# Reading the interface between a minibinder and a monooxygenase

The starting design is a helical minibinder of 74 residues, and its target is a monooxygenase.

Target sequence: MSKKILQINFKFKVPRTDYEKATFDQFAKPIANVKGLLWKVWIINEEKKEAGGIYLFNDESSLKAYIEGNIVAEVMKHPALSDIDAKIFDVMDKHSNVTHGPIG

Starting design: SKEEREKRVEKNAKKLLKKVEKMMKDHPKSEYYEALKQLERLLKKILKGIDEDSYANLVLIRHRYDYYKKKILS

Predicted structure:
Amino acid sequence: MSKKILQINFKFKVPRTDYEKATFDQFAKPIANVKGLLWKVWIINEEKKEAGGIYLFNDESSLKAYIEGNIVAEVMKHPALSDIDAKIFDVMDKHSNVTHGPIG
Amino acid sequence: SKEEREKRVEKNAKKLLKKVEKMMKDHPKSEYYEALKQLERLLKKILKGIDEDSYANLVLIRHRYDYYKKKILS
Repeated sequence: MSKKILQINFKFKVPRTDYEKATFDQFAKPIANVKGLLWKVWIINEEKKEAGGIYLFNDESSLKAYIEGNIVAEVMKHPALSDIDAKIFDVMDKHSNVTHGPIG
Repeated sequence: SKEEREKRVEKNAKKLLKKVEKMMKDHPKSEYYEALKQLERLLKKILKGIDEDSYANLVLIRHRYDYYKKKILS
């Protein structure tokens, strides 16, 4: 059972404040309850109009269930998002622990 | 295995590409035509080089396709 990082990035075509308002109740609160998700760090570069998240999942099956699930499906409907990209990483446990990575 | 996973992704990406192209052909005046064209480009990019991220990106494309299909056919 190895932990997985999911990184999703995209461009957003609305002001940062609208993006923050639209995502808090609709996505941040429900994402907090995703099974197998240990944490998500929400990331944004306002100057580049890029946003996304870095997620730590307990295992690959939890990650797959999340990206195949209804929350992500709802995100993908949003017309203000473009250039959506996903990357998946294994966690390098030894290196992460030495540098105090929050891997559980 | 890695080879089995990549073959499955390749098969599914090809199937979805055919569906996207058929939807474009059948609905050339749709307000979603350009969105479908972007999905076509993304799928062709995946098929040029299957890698470890292709599965996740294919799932994201599939979600968008399912939504556009629903909007076009409703």

The binder's third helix lies across a helix, a loop and a strand of the target. At one end, binder D53, A56 and N57 meet the strand around target A86 to I88. Binder Y55, V59, L60, H63, R64 and Y67 follow the target's helical surface from K64 to K77.

Every structure and binding effect here is computed, not measured. Each mutant is compared with the parent sequence, meaning the best design up to that point.

## 1. A56->L/Y68->F

Would this mutant bind better or worse than the parent sequence? Better, by prediction. Binder A56 touches only target I88, while leucine also reaches L63 and I67, plausibly filling out a hydrophobic patch. Binder position 68 makes no steady contact either way. Elsewhere, binder Q38 gains contacts with target S82 and D83, and binder Y55 leaves I67. Neither edit is tested alone, and both are carried forward.

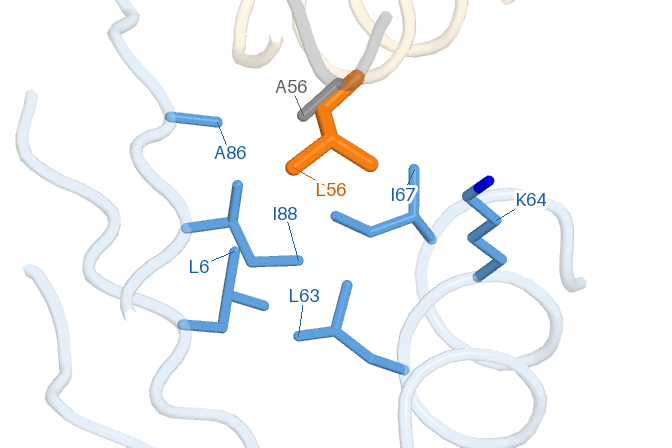
A56->L among target L63, I67 and I88, with the old side chain gray, the new one orange and target residues blue. Throughout, dashed lines are the polar contacts of just the one model drawn; the description keeps to bonds found in a majority of the models.

## 2. H63->I/R64->A

What do these edits do to complex formation? It is predicted to be strongly disfavoured, and no reliable pose emerges. In the parent sequence, H63 hydrogen-bonds to the backbone of target I67 and rests against E68, V72, A73 and M76. Binder R64 bonds to the backbone of target M76, H78 and L81. Neither new side chain can hydrogen-bond, a likely reason for the loss.

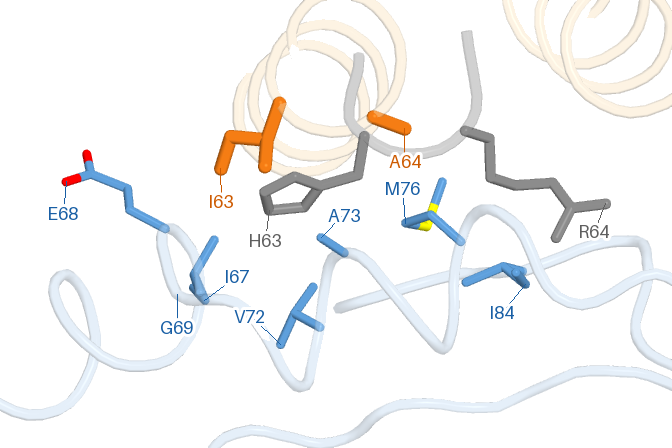
H63->I/R64->A near target I67, V72, A73 and M76.

## 3. Y55->A/L60->I

Does this mutant bind less well? Yes, the prediction is far weaker binding. Alanine gives up binder Y55's packing on target K64 and hydrogen bond to E68. Isoleucine at 60 keeps target I67 and M76 and adds I84, while binder L56 slips off I67. A new salt bridge from binder R41 to target D83 evidently cannot compensate.

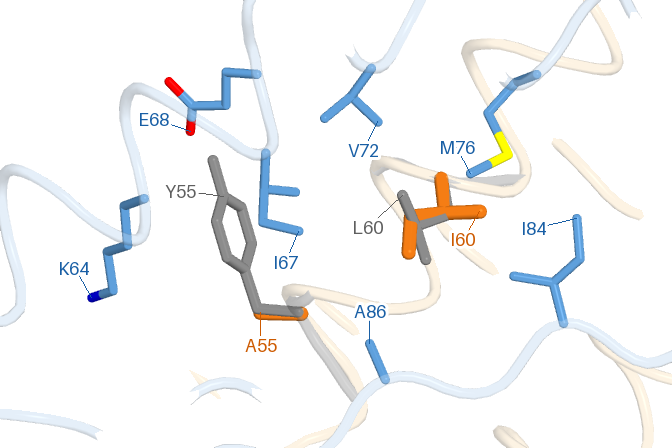
Y55->A/L60->I beside target K64, I67, E68 and M76.

## 4. Q38->I/Y67->S

Does the binder still hold on as well? No, its modelled grip is weaker. Q38, on the binder's second helix, hydrogen-bonds to the backbone and side chain of target D83, whereas isoleucine only grazes that loop. Serine at 67 still meets target K77, with less surface to offer. New contacts nearby, including binder R41 with target D83, do not rescue the mutant.

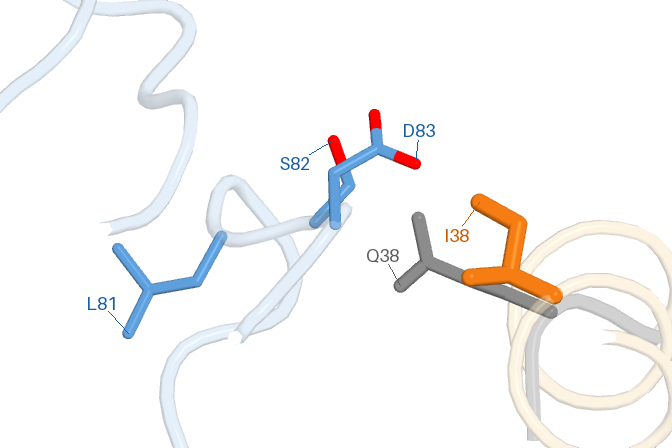
Q38->I beside target L81, S82 and D83.

## 5. N57->S/Y67->R

Would this one be a step up or down? A long step down in predicted binding, with no dependable placement on the target. Binder N57 hydrogen-bonds to the backbone of target A86, which serine may be too short to reach. Arginine at 67 would bring positive charge toward target K77. Either could contribute.

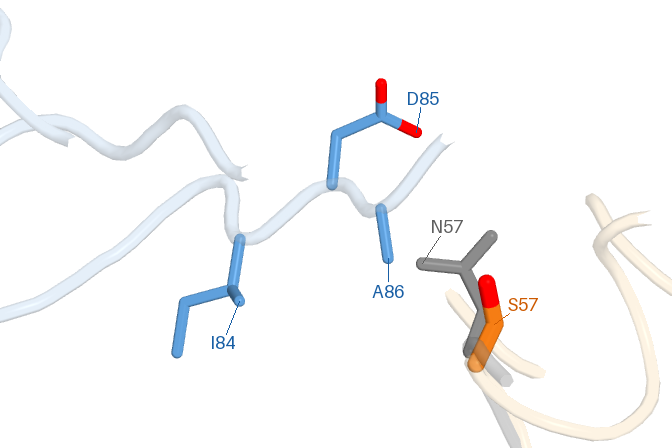
N57->S, laid onto the earlier pose, near target I84, D85 and A86.

## 6. L60->S/R64->V

How does complex formation respond here? It is computed to be heavily disfavoured, leaving the pose uncertain. Binder L60 lies against target I67 and M76, a greasy surface that should suit a small, polar serine poorly. Valine, meanwhile, cannot make binder R64's bonds to the target backbone.

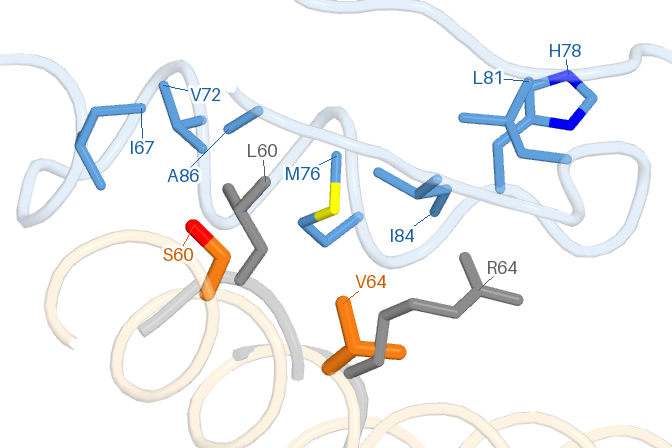
L60->S/R64->V, laid onto the earlier pose, near target I67, M76, H78 and L81.

## 7. N57->L/Y67->D

Is binding any weaker with these edits? Yes, it is expected to be much weaker. Leucine at 57 trades the hydrogen bond to target A86 for packing on I84. Aspartate at 67 touches target K77 but forms no salt bridge, despite the opposite charges. A strand edge generally wants a hydrogen-bond partner, which may explain part of the drop.

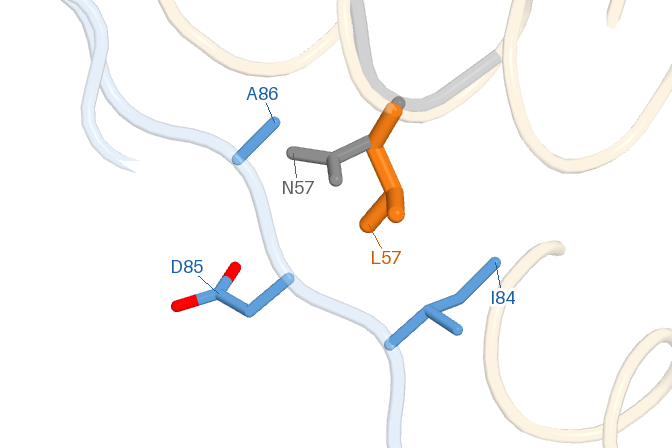
N57->L beside target I84, D85 and A86.

## 8. D53->L/R64->I

Does this mutant keep its hold on the target? No, the predicted hold is far poorer, and no pose can be trusted. Binder D53 rests on target K87 and hydrogen-bonds to the backbone of I88. Making both it and R64 hydrophobic probably removes anchors toward both ends of the interface.

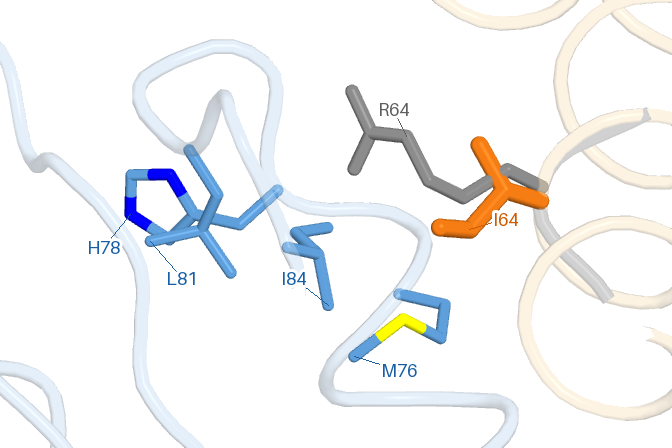
R64->I, laid onto the earlier pose, near target M76, H78, L81 and I84.

## 9. E52->V/Y67->M

Is this a better or a worse binder? Worse, according to the prediction. Valine, in the loop before the binder's third helix, touches target I88 as glutamate does. Methionine touches target K77 as tyrosine does. With the same partners before and after, the contacts do not explain the decline.

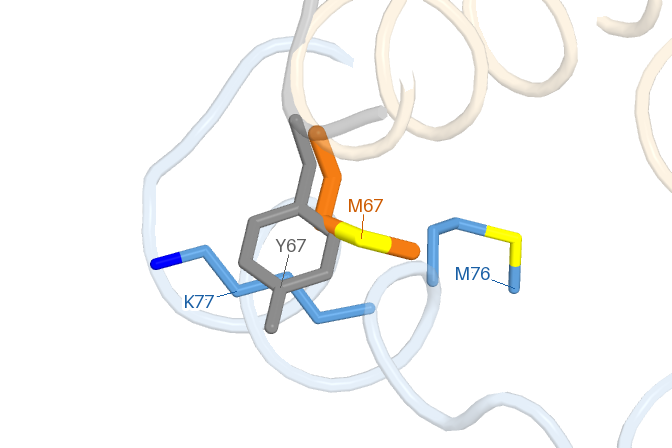
Y67->M beside target M76 and K77.

## 10. Q38->D/D53->N

Where does this pair leave complex formation? It is predicted to be favoured. Binder D38 keeps target S82 and the bond to D83's backbone, though it loses the side-chain bond and sits near D83's like charge. Binder R41 gains a salt bridge to D83, and N53 retains the contacts with target K87 and I88. The bridge may help, but it also appears in mutants 3 and 4, so the cause is unclear. Both edits join the parent sequence.

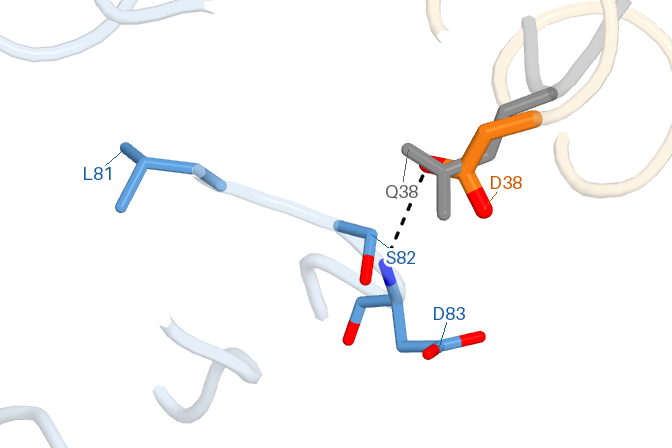
Q38->D beside target L81, S82 and D83.

## 11. N53->D/R64->I

Does this mutant bind less well than the new parent sequence? Yes, far less well in the model. Isoleucine at 64 touches target A73 and M76 but bonds to no backbone. The restored binder D53 misses its hydrogen bond to target I88, while binder L60 leaves M76 and binder H63 leaves V72. Since earlier parent sequences carry D53, losing arginine is the likelier cause.

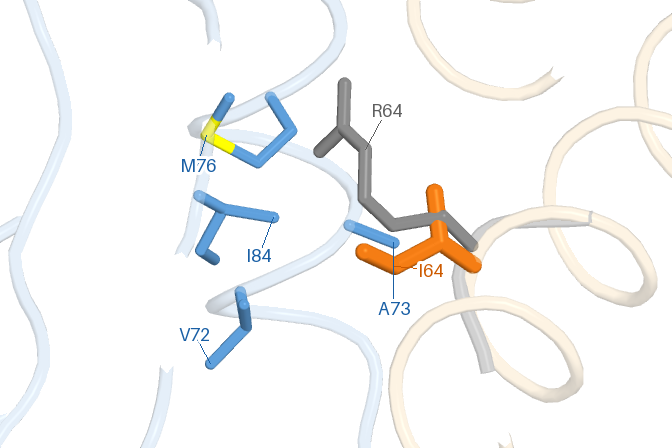
R64->I, with the old binder laid onto the new pose, near target V72, A73 and M76.

## 12. Y55->D/R64->K

Is the target held as firmly as before? No, the computed hold weakens. Aspartate at 55 hardly reaches target K64 and loses the bond to E68, and binder L56 again leaves target I67. Lysine at binder position 64 preserves the backbone bonds to target M76 and L81, but loses H78 and the packing on I84.

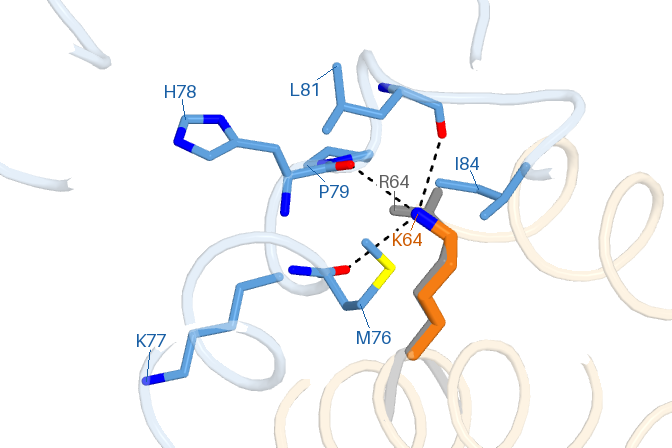
R64->K beside target M76, H78, L81 and I84.

## 13. Y55->A/Y67->R

Would binding improve or drop with this pair? It is predicted to drop. Alanine at 55 again has no steady target contact, and arginine at 67 lies close to target K77, where like charges may repel. Binder F68 picks up target P79, apparently too little in return.

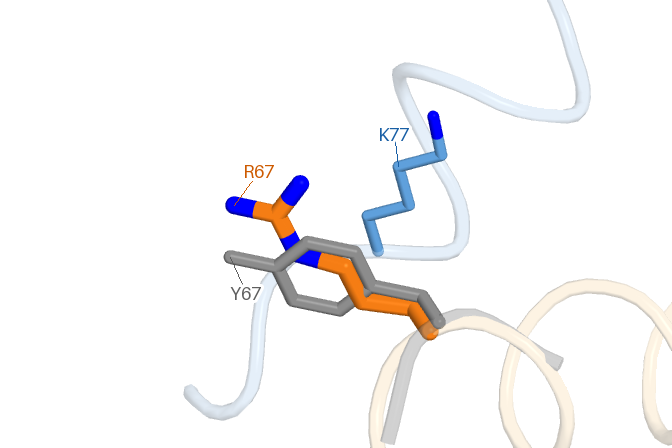
Y67->R beside target K77.

## 14. N53->H/L60->Y

What becomes of the complex with these edits? Its formation is predicted to be strongly disfavoured, and the binder sits differently. Histidine at 53 leaves the target strand for E68 and G69. Tyrosine at 60 abandons target I67, M76 and I84 for target E60, K64 and I88. The ring may be too bulky for leucine's place, though histidine could also drive the shift.

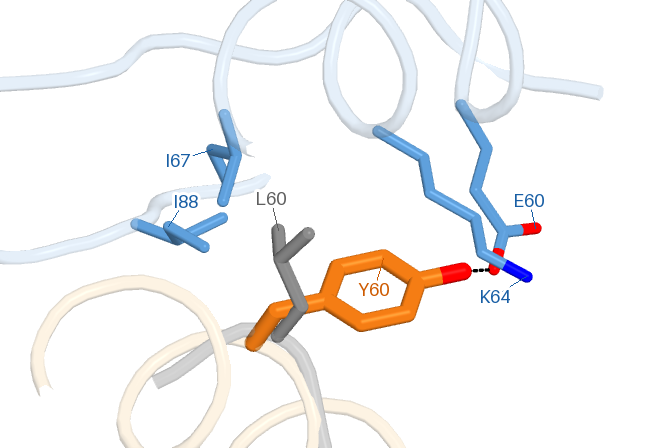
L60->Y, with the old binder laid onto the new pose, near target E60, K64, I67 and I88.

## 15. D38->K/R64->L

Does this mutant lose ground in binding? Yes, a great deal by prediction. Lysine at 38 might seem a match for target D83, but it leaves that loop and ends up near the like charge of target K13. Binder R41's salt bridge disappears. Leucine at 64 keeps only the packing on target M76.

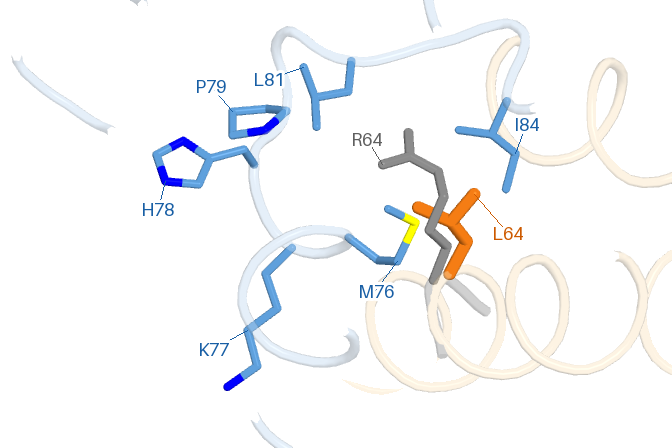
R64->L beside target M76, H78, L81 and I84.

## 16. D38->T/L42->F

Does the grip stay as strong with these edits to the second helix? No, it is expected to loosen greatly. Threonine at 38 makes no steady target contact, and phenylalanine at 42, like leucine, only brushes the loop. Binder R41 loses target D83 and binder L60 loses I84, suggesting that this helix helps seat the binder.

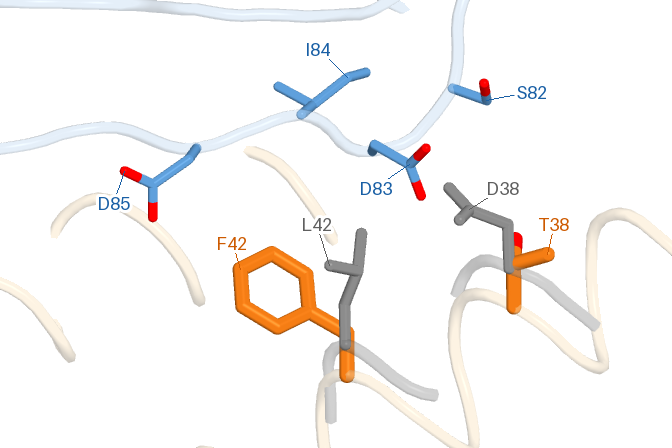
D38->T/L42->F beside target S82, D83, I84 and D85.

## 17. N57->L/R64->I

Would this mutant be a stronger or weaker binder? Much weaker, as modelled. Leucine at 57 touches target I84 and isoleucine at 64 touches target M76, but the backbone hydrogen bonds from both positions vanish. Hydrophobic contact seems a poor substitute for them.

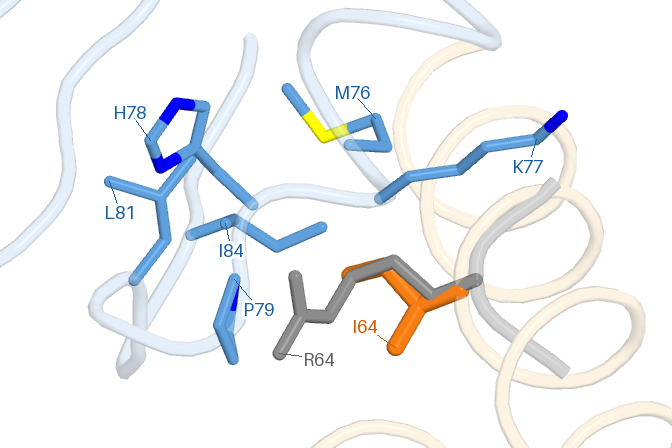
R64->I beside target M76, H78, L81 and I84.

## 18. D38->N/R64->K

How is complex formation affected this time? It is predicted to be about the same, so the parent sequence stays. Asparagine at 38 bonds to both backbone and side chain of target D83 without a like charge, and binder L42 gains contact there. Lysine again bonds to the backbone of target M76 and L81. This hints that Y55->D is the costlier edit in mutant 12, although asparagine could be offsetting a penalty from lysine here.

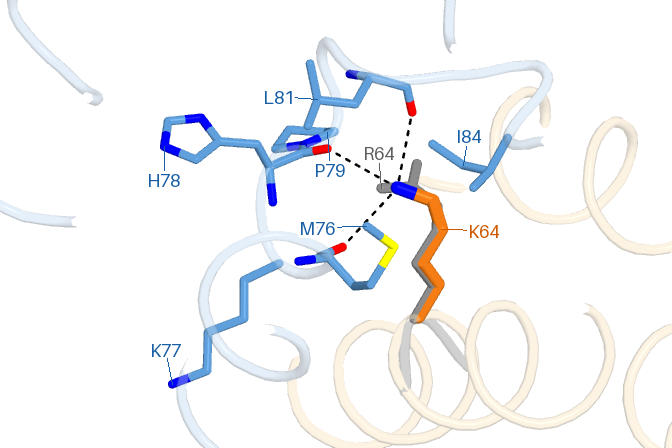
R64->K beside target M76, H78, L81 and I84.

## 19. D38->E/H63->F

Does this mutant bind less well than the parent sequence? Yes, predicted binding falls. Glutamate at 38 keeps aspartate's contacts. Phenylalanine at 63 covers the same target residues as histidine but cannot bond to the backbone of I67, and binder L60 loses target I84. The missing hydrogen bond is a plausible cause, though not an isolated one.

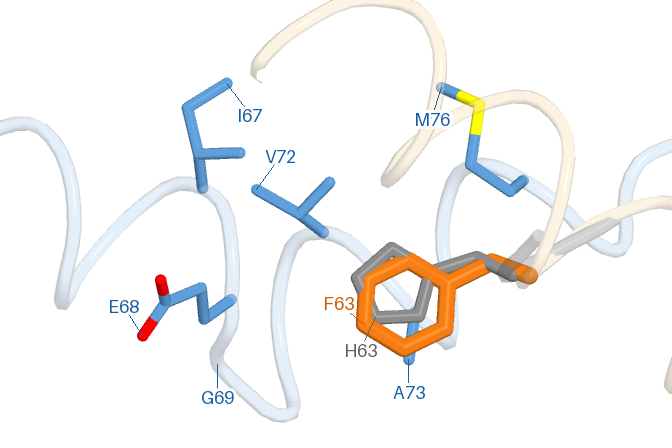
H63->F among target I67, E68, V72, A73 and M76.

## What this target wants

The best design is mutant 10, which carries Q38->D/D53->N/A56->L/Y68->F. It has a confidently modelled interface and is predicted to bind far better than the starting design.

Final design: SKEEREKRVEKNAKKLLKKVEKMMKDHPKSEYYEALKDLERLLKKILKGIDENSYLNLVLIRHRYDYFKKKILS

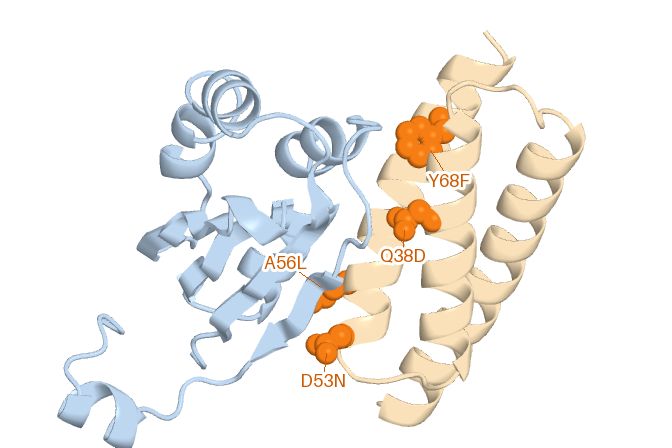
The final complex, with the target pale blue, the binder pale orange and side chains that differ from the start as orange spheres.

Because the edits come in pairs, each position's preference is an inference. The predictions favor a hydrophobic centre, with binder L56, V59 and L60 gathered around target I67 and the leucines extending to L63, M76, I84 and I88.

Around it they favor side chains that hydrogen-bond to the target's backbone: binder N53 to I88, N57 to A86, H63 to I67, and R64 to the stretch from M76 to L81. Position 64 appears to need a long, positive hydrogen-bond donor. Lysine can be tolerated, but every mutant with a nonpolar residue there fares far worse.

At the edges, they favor tyrosine at binder 55, against target K64 and E68, and at binder 67, against target K77. Aspartate or asparagine at binder 38 suits the target's D83 loop, with binder R41 supplying a salt bridge.

The predictions argue against swapping backbone-bonding residues for hydrophobic ones, shrinking Y55, replacing L60, or putting positive charge at binder 38 or 67.